# Mutational analysis of a minibinder against DinB

The target is the bacterial damage-inducible protein DinB.

Target sequence: MYRTIDEFLTDWKMESDSTYKVLQALTDESLGQAVSPQDRTLGEIAWHIVTTLHEMMSRTGLVFDAPKVDEPVPSSAQTIAERYRQASEAMVEAIRQQWTDEMLQETNDMYGMQWTKAFTLSILIRHEIHHRGQMTVLMRQAGLRLPGVYGPSRDEM

Starting minibinder sequence: SSKKTVEDMSEEEMRALIKSPSFDFIAPIAARQVAARIGDPGVTEKQRENLRTFLDFIKDEYKL

Modelled complex:
Amino acid sequence: MYRTIDEFLTDWKMESDSTYKVLQALTDESLGQAVSPQDRTLGEIAWHIVTTLHEMMSRTGLVFDAPKVDEPVPSSAQTIAERYRQASEAMVEAIRQQWTDEMLQETNDMYGMQWTKAFTLSILIRHEIHHRGQMTVLMRQAGLRLPGVYGPSRDEM
Amino acid sequence: SSKKTVEDMSEEEMRALIKSPSFDFIAPIAARQVAARIGDPGVTEKQRENLRTFLDFIKDEYKL
């Protein structure tokens, strides 16, 4: 778990840069891609990544402006990517201004449990990595070219 | 934190919490933490009963 805010921000920059590249590869047409009619679409998963920043981090008491879970999934892939970039930057700036390293051991009510801020940050990153992985499979099925994540993609080799 | 945890929630509140947009992702973590908390001698019997109820709800909803 993170001992300092700088440890988190270093990881977050790497992960969020990668997520943003993946989101930028979406097209409006691709947003309807799903494994089946009963499953989330690519657009729904992408938007879930975006809205989770505020949904999860606001529960820690962090104050920042970002898309909320009750906002509908945008029909524009460009809007989804841009809203992510803005939300990520707002969250990072808010953490720099509102948190200290010592606060990382403070607990918050998270989904009915007590989590430290440090644990919450680790879950935020894991959640995004997980859903980003779901996106890359759906994007390949939709015929999109993909950027690399943790290494080159087939389209970059 | 001074915020409410499942140990003090009604069943209605617990069911709403399980429907949170990200809960499916954290469900295994929640089940493990709740199970560990049930065994904690520091909880009251009422709190332990609530924890067992919540654990049952998680397992039913997410097939754990």
């Amino acid at each position: 778990m993170y001992r300092t805010i700088d440890e988190f921000l270093t990881d977050w920059k790497m992960e969020s840069d990668s997520t943003y590249k993946v989101l930028q590869a979406l097209t409006d047409e691709s947003l309807g891609q799903a494994v089946s009619p009963q499953d989330r679409t690519l657009g729904e998963i992408a938007w879930h990544i975006v809205t989770t920043l505020h949904e999860m981090m606001s529960r820690t008491g962090l104050v920042f402006d970002a898309p909320k879970v009750d906002e509908p999934v945008p029909s524009s892939a460009q809007t989804i990517a841009e809203r992510y970039r803005q939300a990520s930057e707002a969250m990072v700036e808010a953490i720099r201004q509102q948190w200290t390293d010592e606060m990382l051991q403070e607990t918050n009510d998270m989904y009915g449990m007590q989590w430290t801020k440090a644990f919450t940050l680790s879950i935020l990153i894991r959640h995004e990595i997980h859903h980003r992985g779901q996106m890359t499979v759906l994007m390949r099925q939709a015929g999109l070219r993909l950027p690399g994540v943790y290494g080159p993609s087939r389209d970059e080799m | 934190s001074s915020k409410k945890t499942v140990e003090d929630m009604s069943e209605e509140e617990m069911r709403a919490l399980i429907k949170s947009p990200s809960f499916d992702f954290i469900a295994p973590i929640a089940a493990r933490q709740v199970a560990a908390r049930i065994g904690d001698p520091g909880v009251t019997e009422k709190q332990r009963e609530n924890l067992r109820t919540f654990l049952d709800f998680i397992k039913d909803e997410y097939k754990l």

All structures and outcomes here are computed, so each verdict reflects a predicted interface and not a measured affinity.

## Trial 1: V6L

Binder V6, in the N-terminal loop, packs against target G112 and shares a backbone hydrogen bond with it. With V6L, predicted affinity is essentially unchanged, and the starting design remains the parent. Leucine keeps the packing but not the hydrogen bond, and binder T5 leaves target Q114.

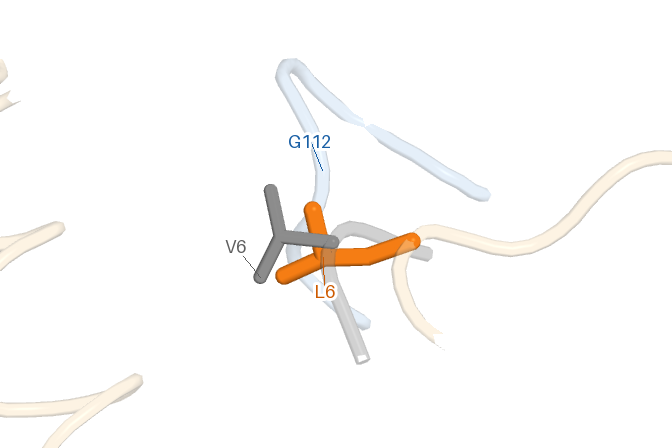
V6L beside target G112, with the old side chain gray, the new one orange and target residues blue. Each close-up shows one of several predicted models, with close polar atoms joined by dashes; the description keeps to bonds found in a majority of the models.

## Trial 2: S1T, K4L, F25E

Binder S1 has no steady contact, the K4 backbone hydrogen-bonds to target D109, and F25, in helix 2, rests on target R126, H127 and H130. Predicted affinity decreases. L4 packs on target M113 and Q114, while E25 forms a salt bridge with target R40 and hydrogen bonds with H48, H127 and H131. These polar contacts may not repay the burial of a charge and the loss of aromatic packing.

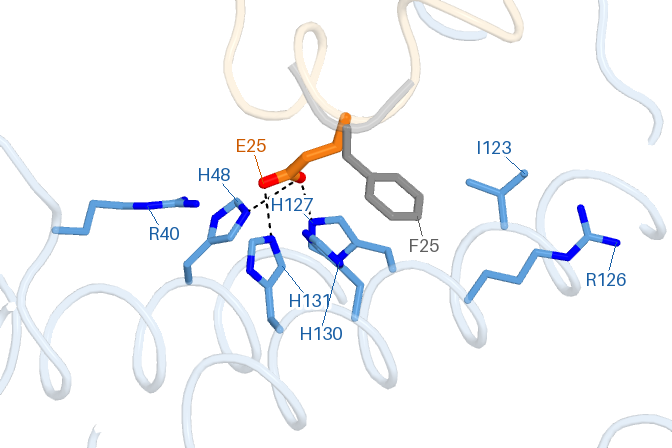
F25E with target R40, H48, R126, H127, H130 and H131.

## Trial 3: F23N, F25H, I26Y

Binder F23 and I26 both pack on target Y111, I26 also meets W115, and F25 lies against R126, H127 and H130. Predicted affinity falls sharply, and the binder cannot be placed reliably. Making this hydrophobic face more polar probably undermines it, although no single mutation can be blamed.

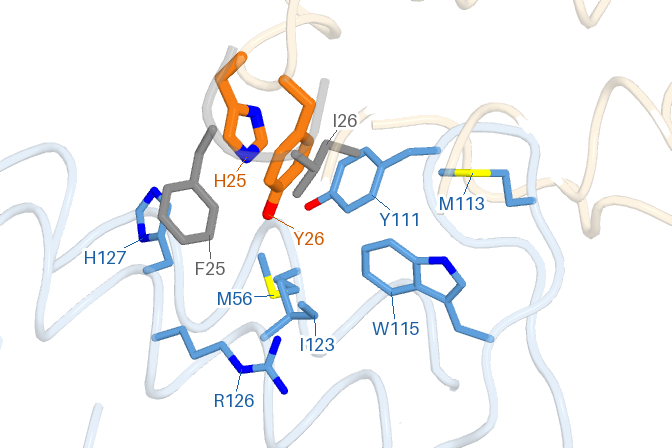
I26Y and F25H laid onto the parent's pose, near target Y111, W115, R126 and H127.

## Trial 4: S1H, P21Y, F54L

Binder P21, early in helix 2, touches target V69; F54, in helix 3, only grazes Y111; and S1 makes no lasting contact. A large decrease in predicted affinity follows, with no dependable pose. Tyrosine may disturb the start of the helix, or L54 may weaken the binder's own fold.

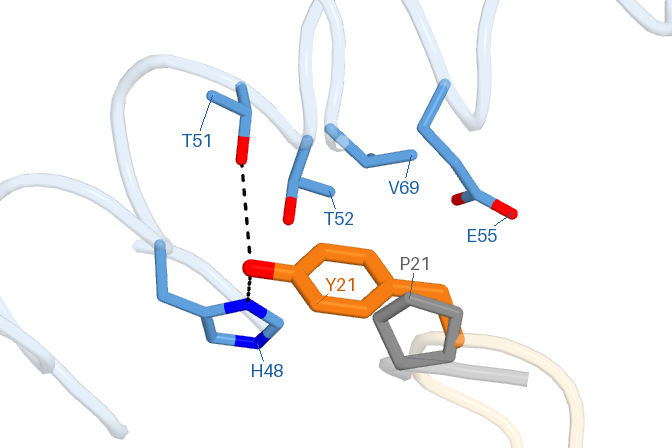
P21Y with target H48, T52, E55 and V69.

## Trial 5: A30E

Binder A30, in helix 2, packs against target M113. Predicted affinity holds level, so the parent stays. E30 retains that packing and hydrogen-bonds to target W115, while binder V34 replaces Q33 against M113. The contacts seem to be redistributed without net benefit.

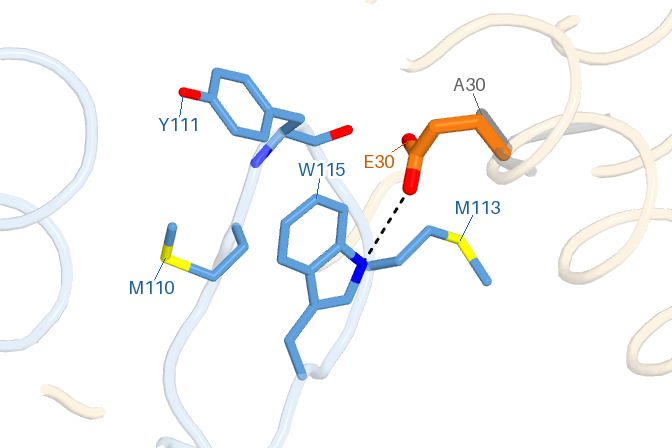
A30E with target M113 and W115.

## Trial 6: V6A, S22H, Q33V

Binder V6 contacts target G112, S22 hydrogen-bonds to H127, and Q33 packs on M113 and hydrogen-bonds to W115. Predicted affinity falls. A6 preserves the G112 contacts, but V33 cannot make the bond to W115. H22 settles among target H48, T52 and E55, and binder S20 loses target Y111, suggesting that the larger side chain displaces its neighbor.

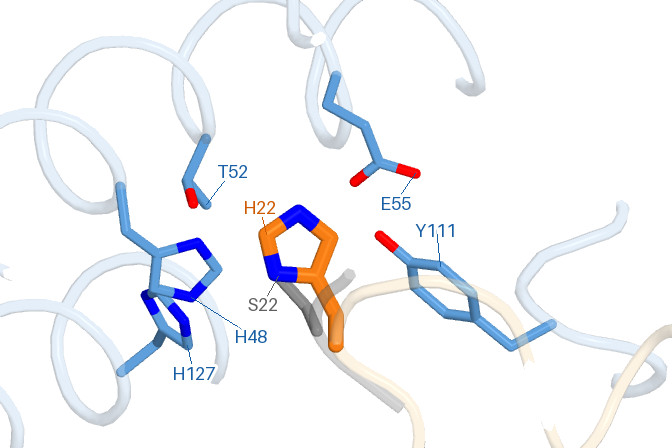
S22H with target H48, T52, E55 and H127.

## Trial 7: T5S, F25E, I26M

Binder T5 packs on target Q114, F25 on R126, H127 and H130, and I26 on Y111 and W115. Together these mutations decrease predicted affinity. The pose shifts: S5 barely reaches the target, E25 again pairs with target R40, and M26 exchanges W115 for I123. As in trial 2, the salt bridge appears not to compensate for lost packing.

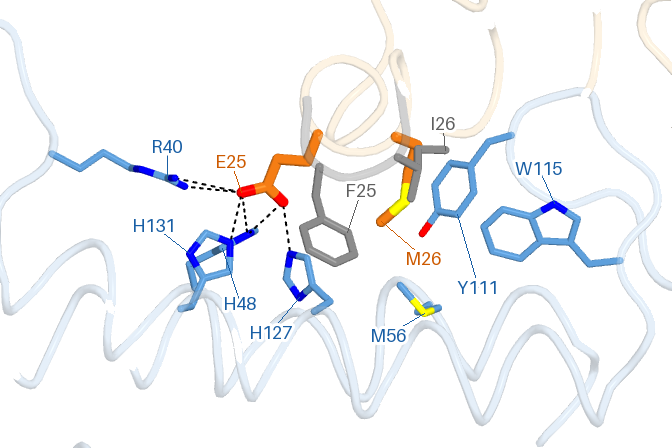
F25E and I26M with target R40, H48, Y111, W115 and H127.

## Trial 8: K4P, L17S, I29W

The backbone of binder K4 bonds to target D109, L17 in helix 1 packs on Y111, and I29 in helix 2 meets F119. Predicted affinity falls steeply, leaving no credible pose. Proline removes a backbone donor, serine removes nonpolar surface and tryptophan adds bulk; any could contribute.

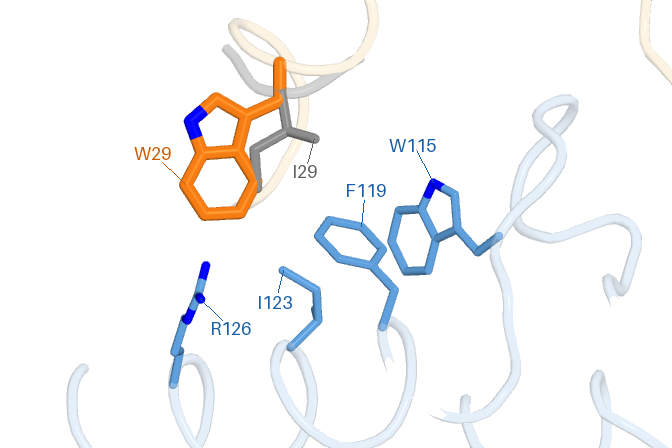
I29W with target W115, F119, I123 and R126.

## Trial 9: T5L, L17T, D24E

Binder T5 lies on target Q114 and L17 on Y111, while D24, in helix 2, scarcely touches R40. Predicted affinity increases, and this variant becomes the parent. L5 covers target M113 as well as Q114, T17 keeps Y111, and E24 still only brushes R40. Binder P21 and S22 now engage target E55, with S22 releasing H127. The added packing may help, but the mutations are not tested separately.

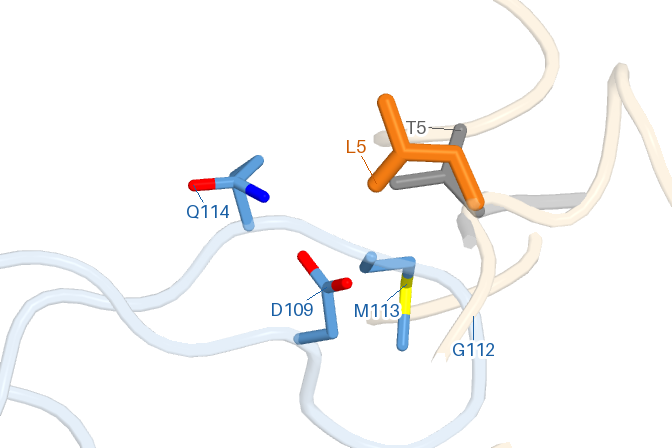
T5L with target D109, G112, M113 and Q114.

## Trial 10: K4S, L5F, F25L

In this parent, binder K4 grazes target D109 and G112, L5 packs on M113 and Q114, and F25 spans I123, R126, H127 and H130. The result is a large fall in predicted affinity. S4 bonds to the target G112 backbone, F5 moves to D109, and L25 keeps only H127 and H130. Leucine probably cannot cover the surface that the flat ring does, though the loop changes may also matter.

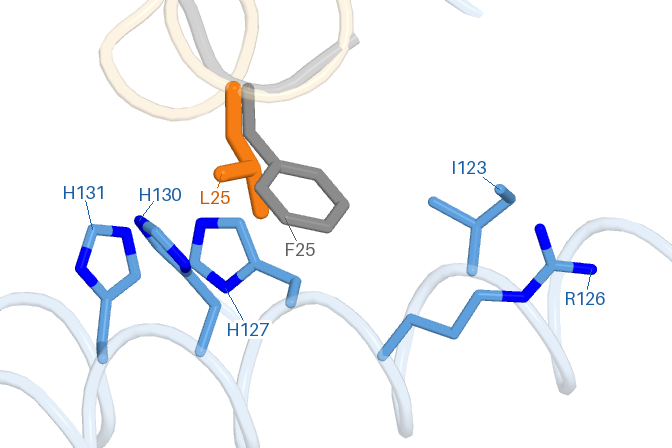
F25L with target I123, R126, H127 and H130.

## Trial 11: L5N, I29K, A30K

Binder L5 contacts target M113 and Q114, I29 contacts F119, and A30 contacts M113. Predicted affinity decreases greatly, and no pose is trustworthy. Adjacent lysines facing nonpolar target residues would be costly to shield from water, a plausible cause.

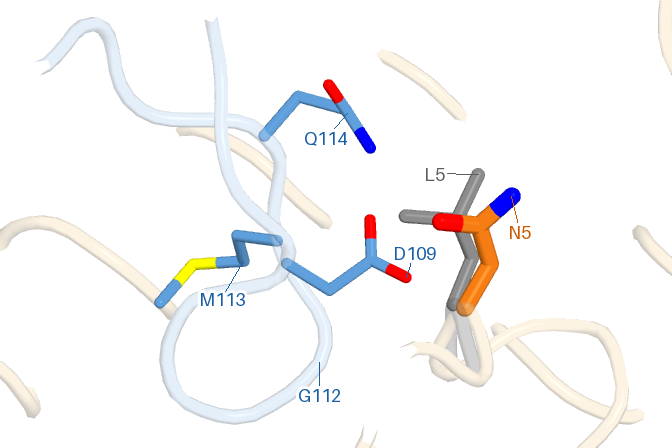
L5N laid onto the parent's pose, near target M113 and Q114.

## Trial 12: I29F, A30W, Q33M

Along binder helix 2, I29 packs on target F119, A30 and Q33 pack on M113, and Q33 bonds to W115. Predicted affinity falls far below the parent's, and the placement is uncertain. The new residues are all hydrophobic, so crowding by the rings is a possible explanation.

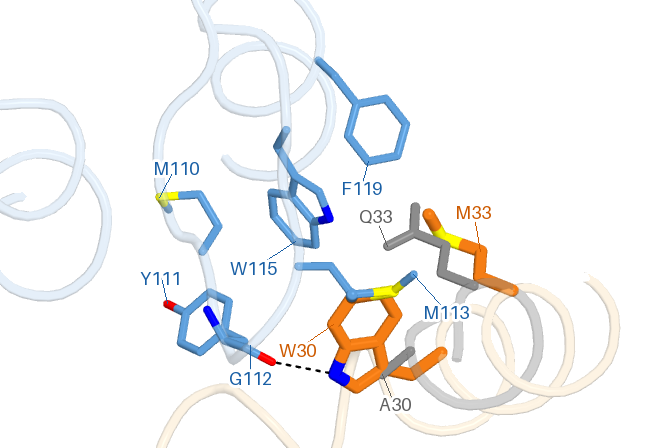
A30W and Q33M with target M113, W115 and F119.

## Trial 13: L5Q, S20W, S22A

Binder L5 packs on target M113 and Q114; S20, in the loop before helix 2, touches Y111; and S22 hydrogen-bonds to E55. Predicted affinity rises, making this the new parent. W20 spreads across target E55, R59, V69 and Y111, A22 bonds to E55 through its backbone, and Q5 retains only Q114. The broad indole ring likely fills space that serine leaves open, although its effect is not isolated.

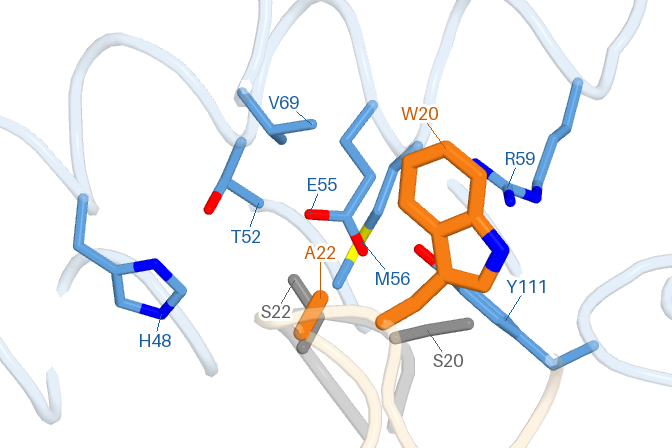
S22A and S20W with target E55, R59, V69 and Y111.

## Trial 14: E24D, F25R, F54M

Binder E24 now forms a salt bridge with target R40, F25 packs on R126, H127 and H130, and F54 skims Y111. Predicted affinity decreases markedly. D24 keeps the bridge and M54 has no steady contact. R25 stays among the target histidines but brings a positive charge close to R40, so repulsion may compound the loss of the ring.

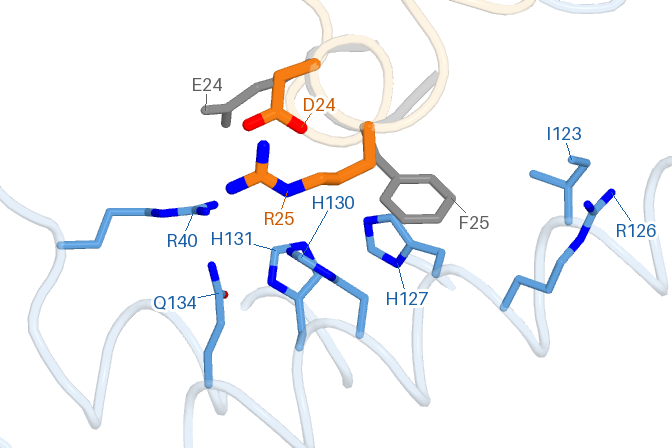
F25R and E24D with target R40, H127, H130 and H131.

## Trial 15: Q5L

Binder Q5 packs on target Q114. Restoring leucine leaves predicted affinity about the same, and Q5 is kept. L5 adds contacts with target D109 and M113 to no evident advantage, which suggests that the gain in trial 13 comes from S20W, S22A or both.

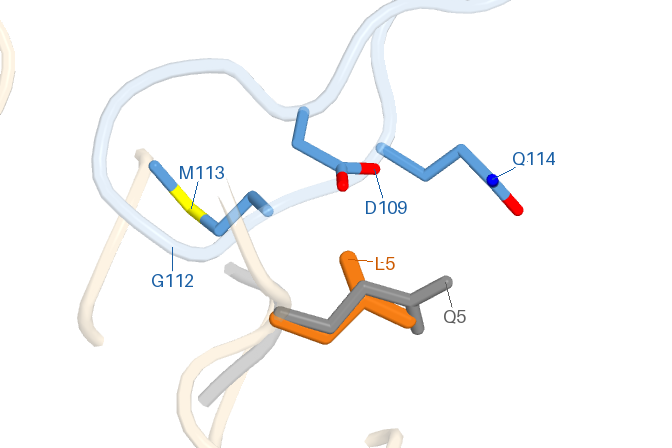
Q5L with target D109, M113 and Q114.

## Trial 16: A22E, I26L, I29V

The binder A22 backbone bonds to target E55, I26 packs on Y111 and W115, and I29 now only grazes F119 and I123. Predicted affinity falls heavily, with no well-defined pose. E22 may repel target E55, and even conservative changes at positions 26 and 29 could spoil the fit.

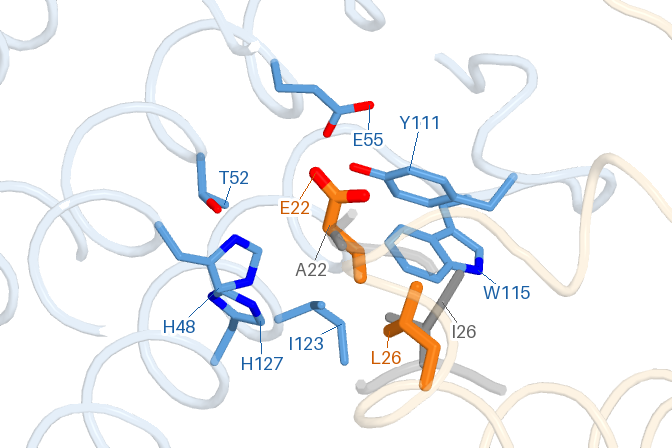
A22E and I26L with target E55, Y111, W115 and H127.

## Trial 17: Q33Y

Binder Q33 packs on target M113 and hydrogen-bonds to W115. No clear change in predicted affinity results, so the parent stands. Y33 keeps M113 and bonds to the target Q114 backbone instead, apparently an even exchange.

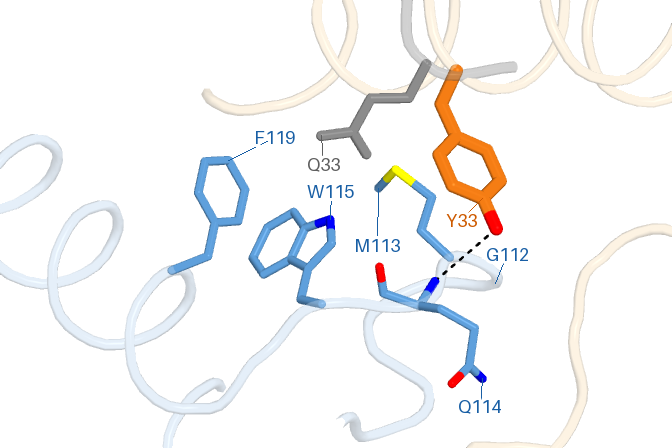
Q33Y with target M113, Q114 and W115.

## Trial 18: Q5E, P21E, F25Y

Binder Q5 touches target Q114, P21 touches V69, and F25 lies on R126, H127 and H130. The decrease in predicted affinity is large, and the binder lacks a reliable placement. The new glutamates may be unwelcome near acidic target D109 and E55, or the tyrosine hydroxyl may not fit.

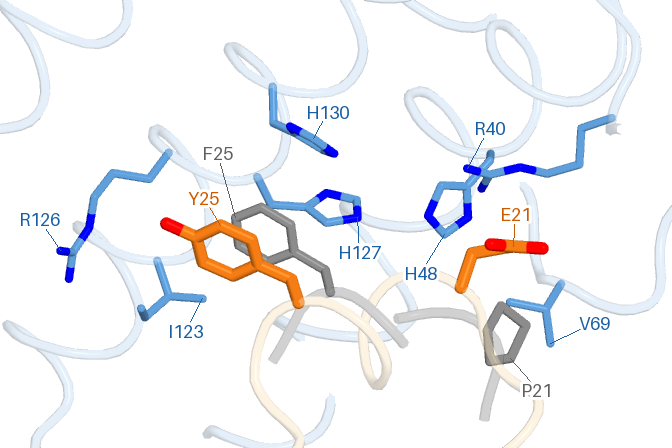
F25Y and P21E with target V69, R126, H127 and H130.

## Trial 19: V6A

Binder V6 still packs on target G112 and bonds to its backbone. Predicted affinity increases, and V6A is carried forward. Alanine makes the same contacts, so they do not explain the gain. The result hints that S22H or Q33V causes the loss in trial 6, although that parent differs.

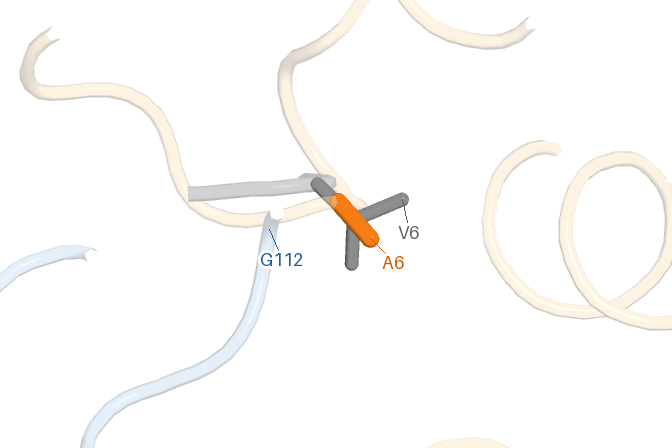
V6A beside target G112.

## Final design

The trial 19 variant is the best overall. It carries T5Q, V6A, L17T, S20W, S22A and D24E, and has a confidently modelled interface and much higher predicted affinity than the start.

Final sequence: SSKKQAEDMSEEEMRATIKWPAFEFIAPIAARQVAARIGDPGVTEKQRENLRTFLDFIKDEYKL

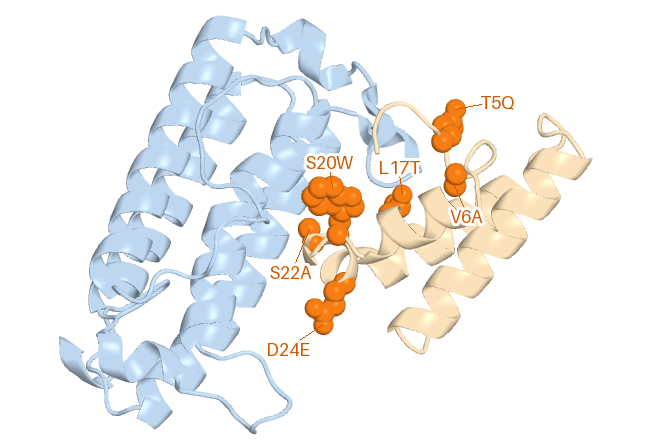
The final complex, with the target pale blue, the binder pale orange and side chains that differ from the start as orange spheres.

## What the predictions favor

The predictions favor a largely nonpolar face on binder helix 2: F25 against target R126, H127 and H130, and F23 and I26 against Y111, with I26 also on W115. Every variant replacing binder P21, F25, I26 or I29 has lower predicted affinity, though each carries other mutations too.

Around this core, they favor a broad aromatic at binder position 20, reaching target E55, R59, V69 and Y111; a small residue at 22, whose backbone can bond to E55; and an acid at 24, facing R40. Alanine is preferred at binder position 6, against target G112. Other binder positions are more tolerant: 5 accepts glutamine or leucine, 30 alanine or glutamate, and 33 glutamine or tyrosine.

The changes to avoid appear to be charge at binder position 25, lysines or large rings at 29 and 30, and acids near target E55. Extra polar contacts are not predicted to make up for lost core packing.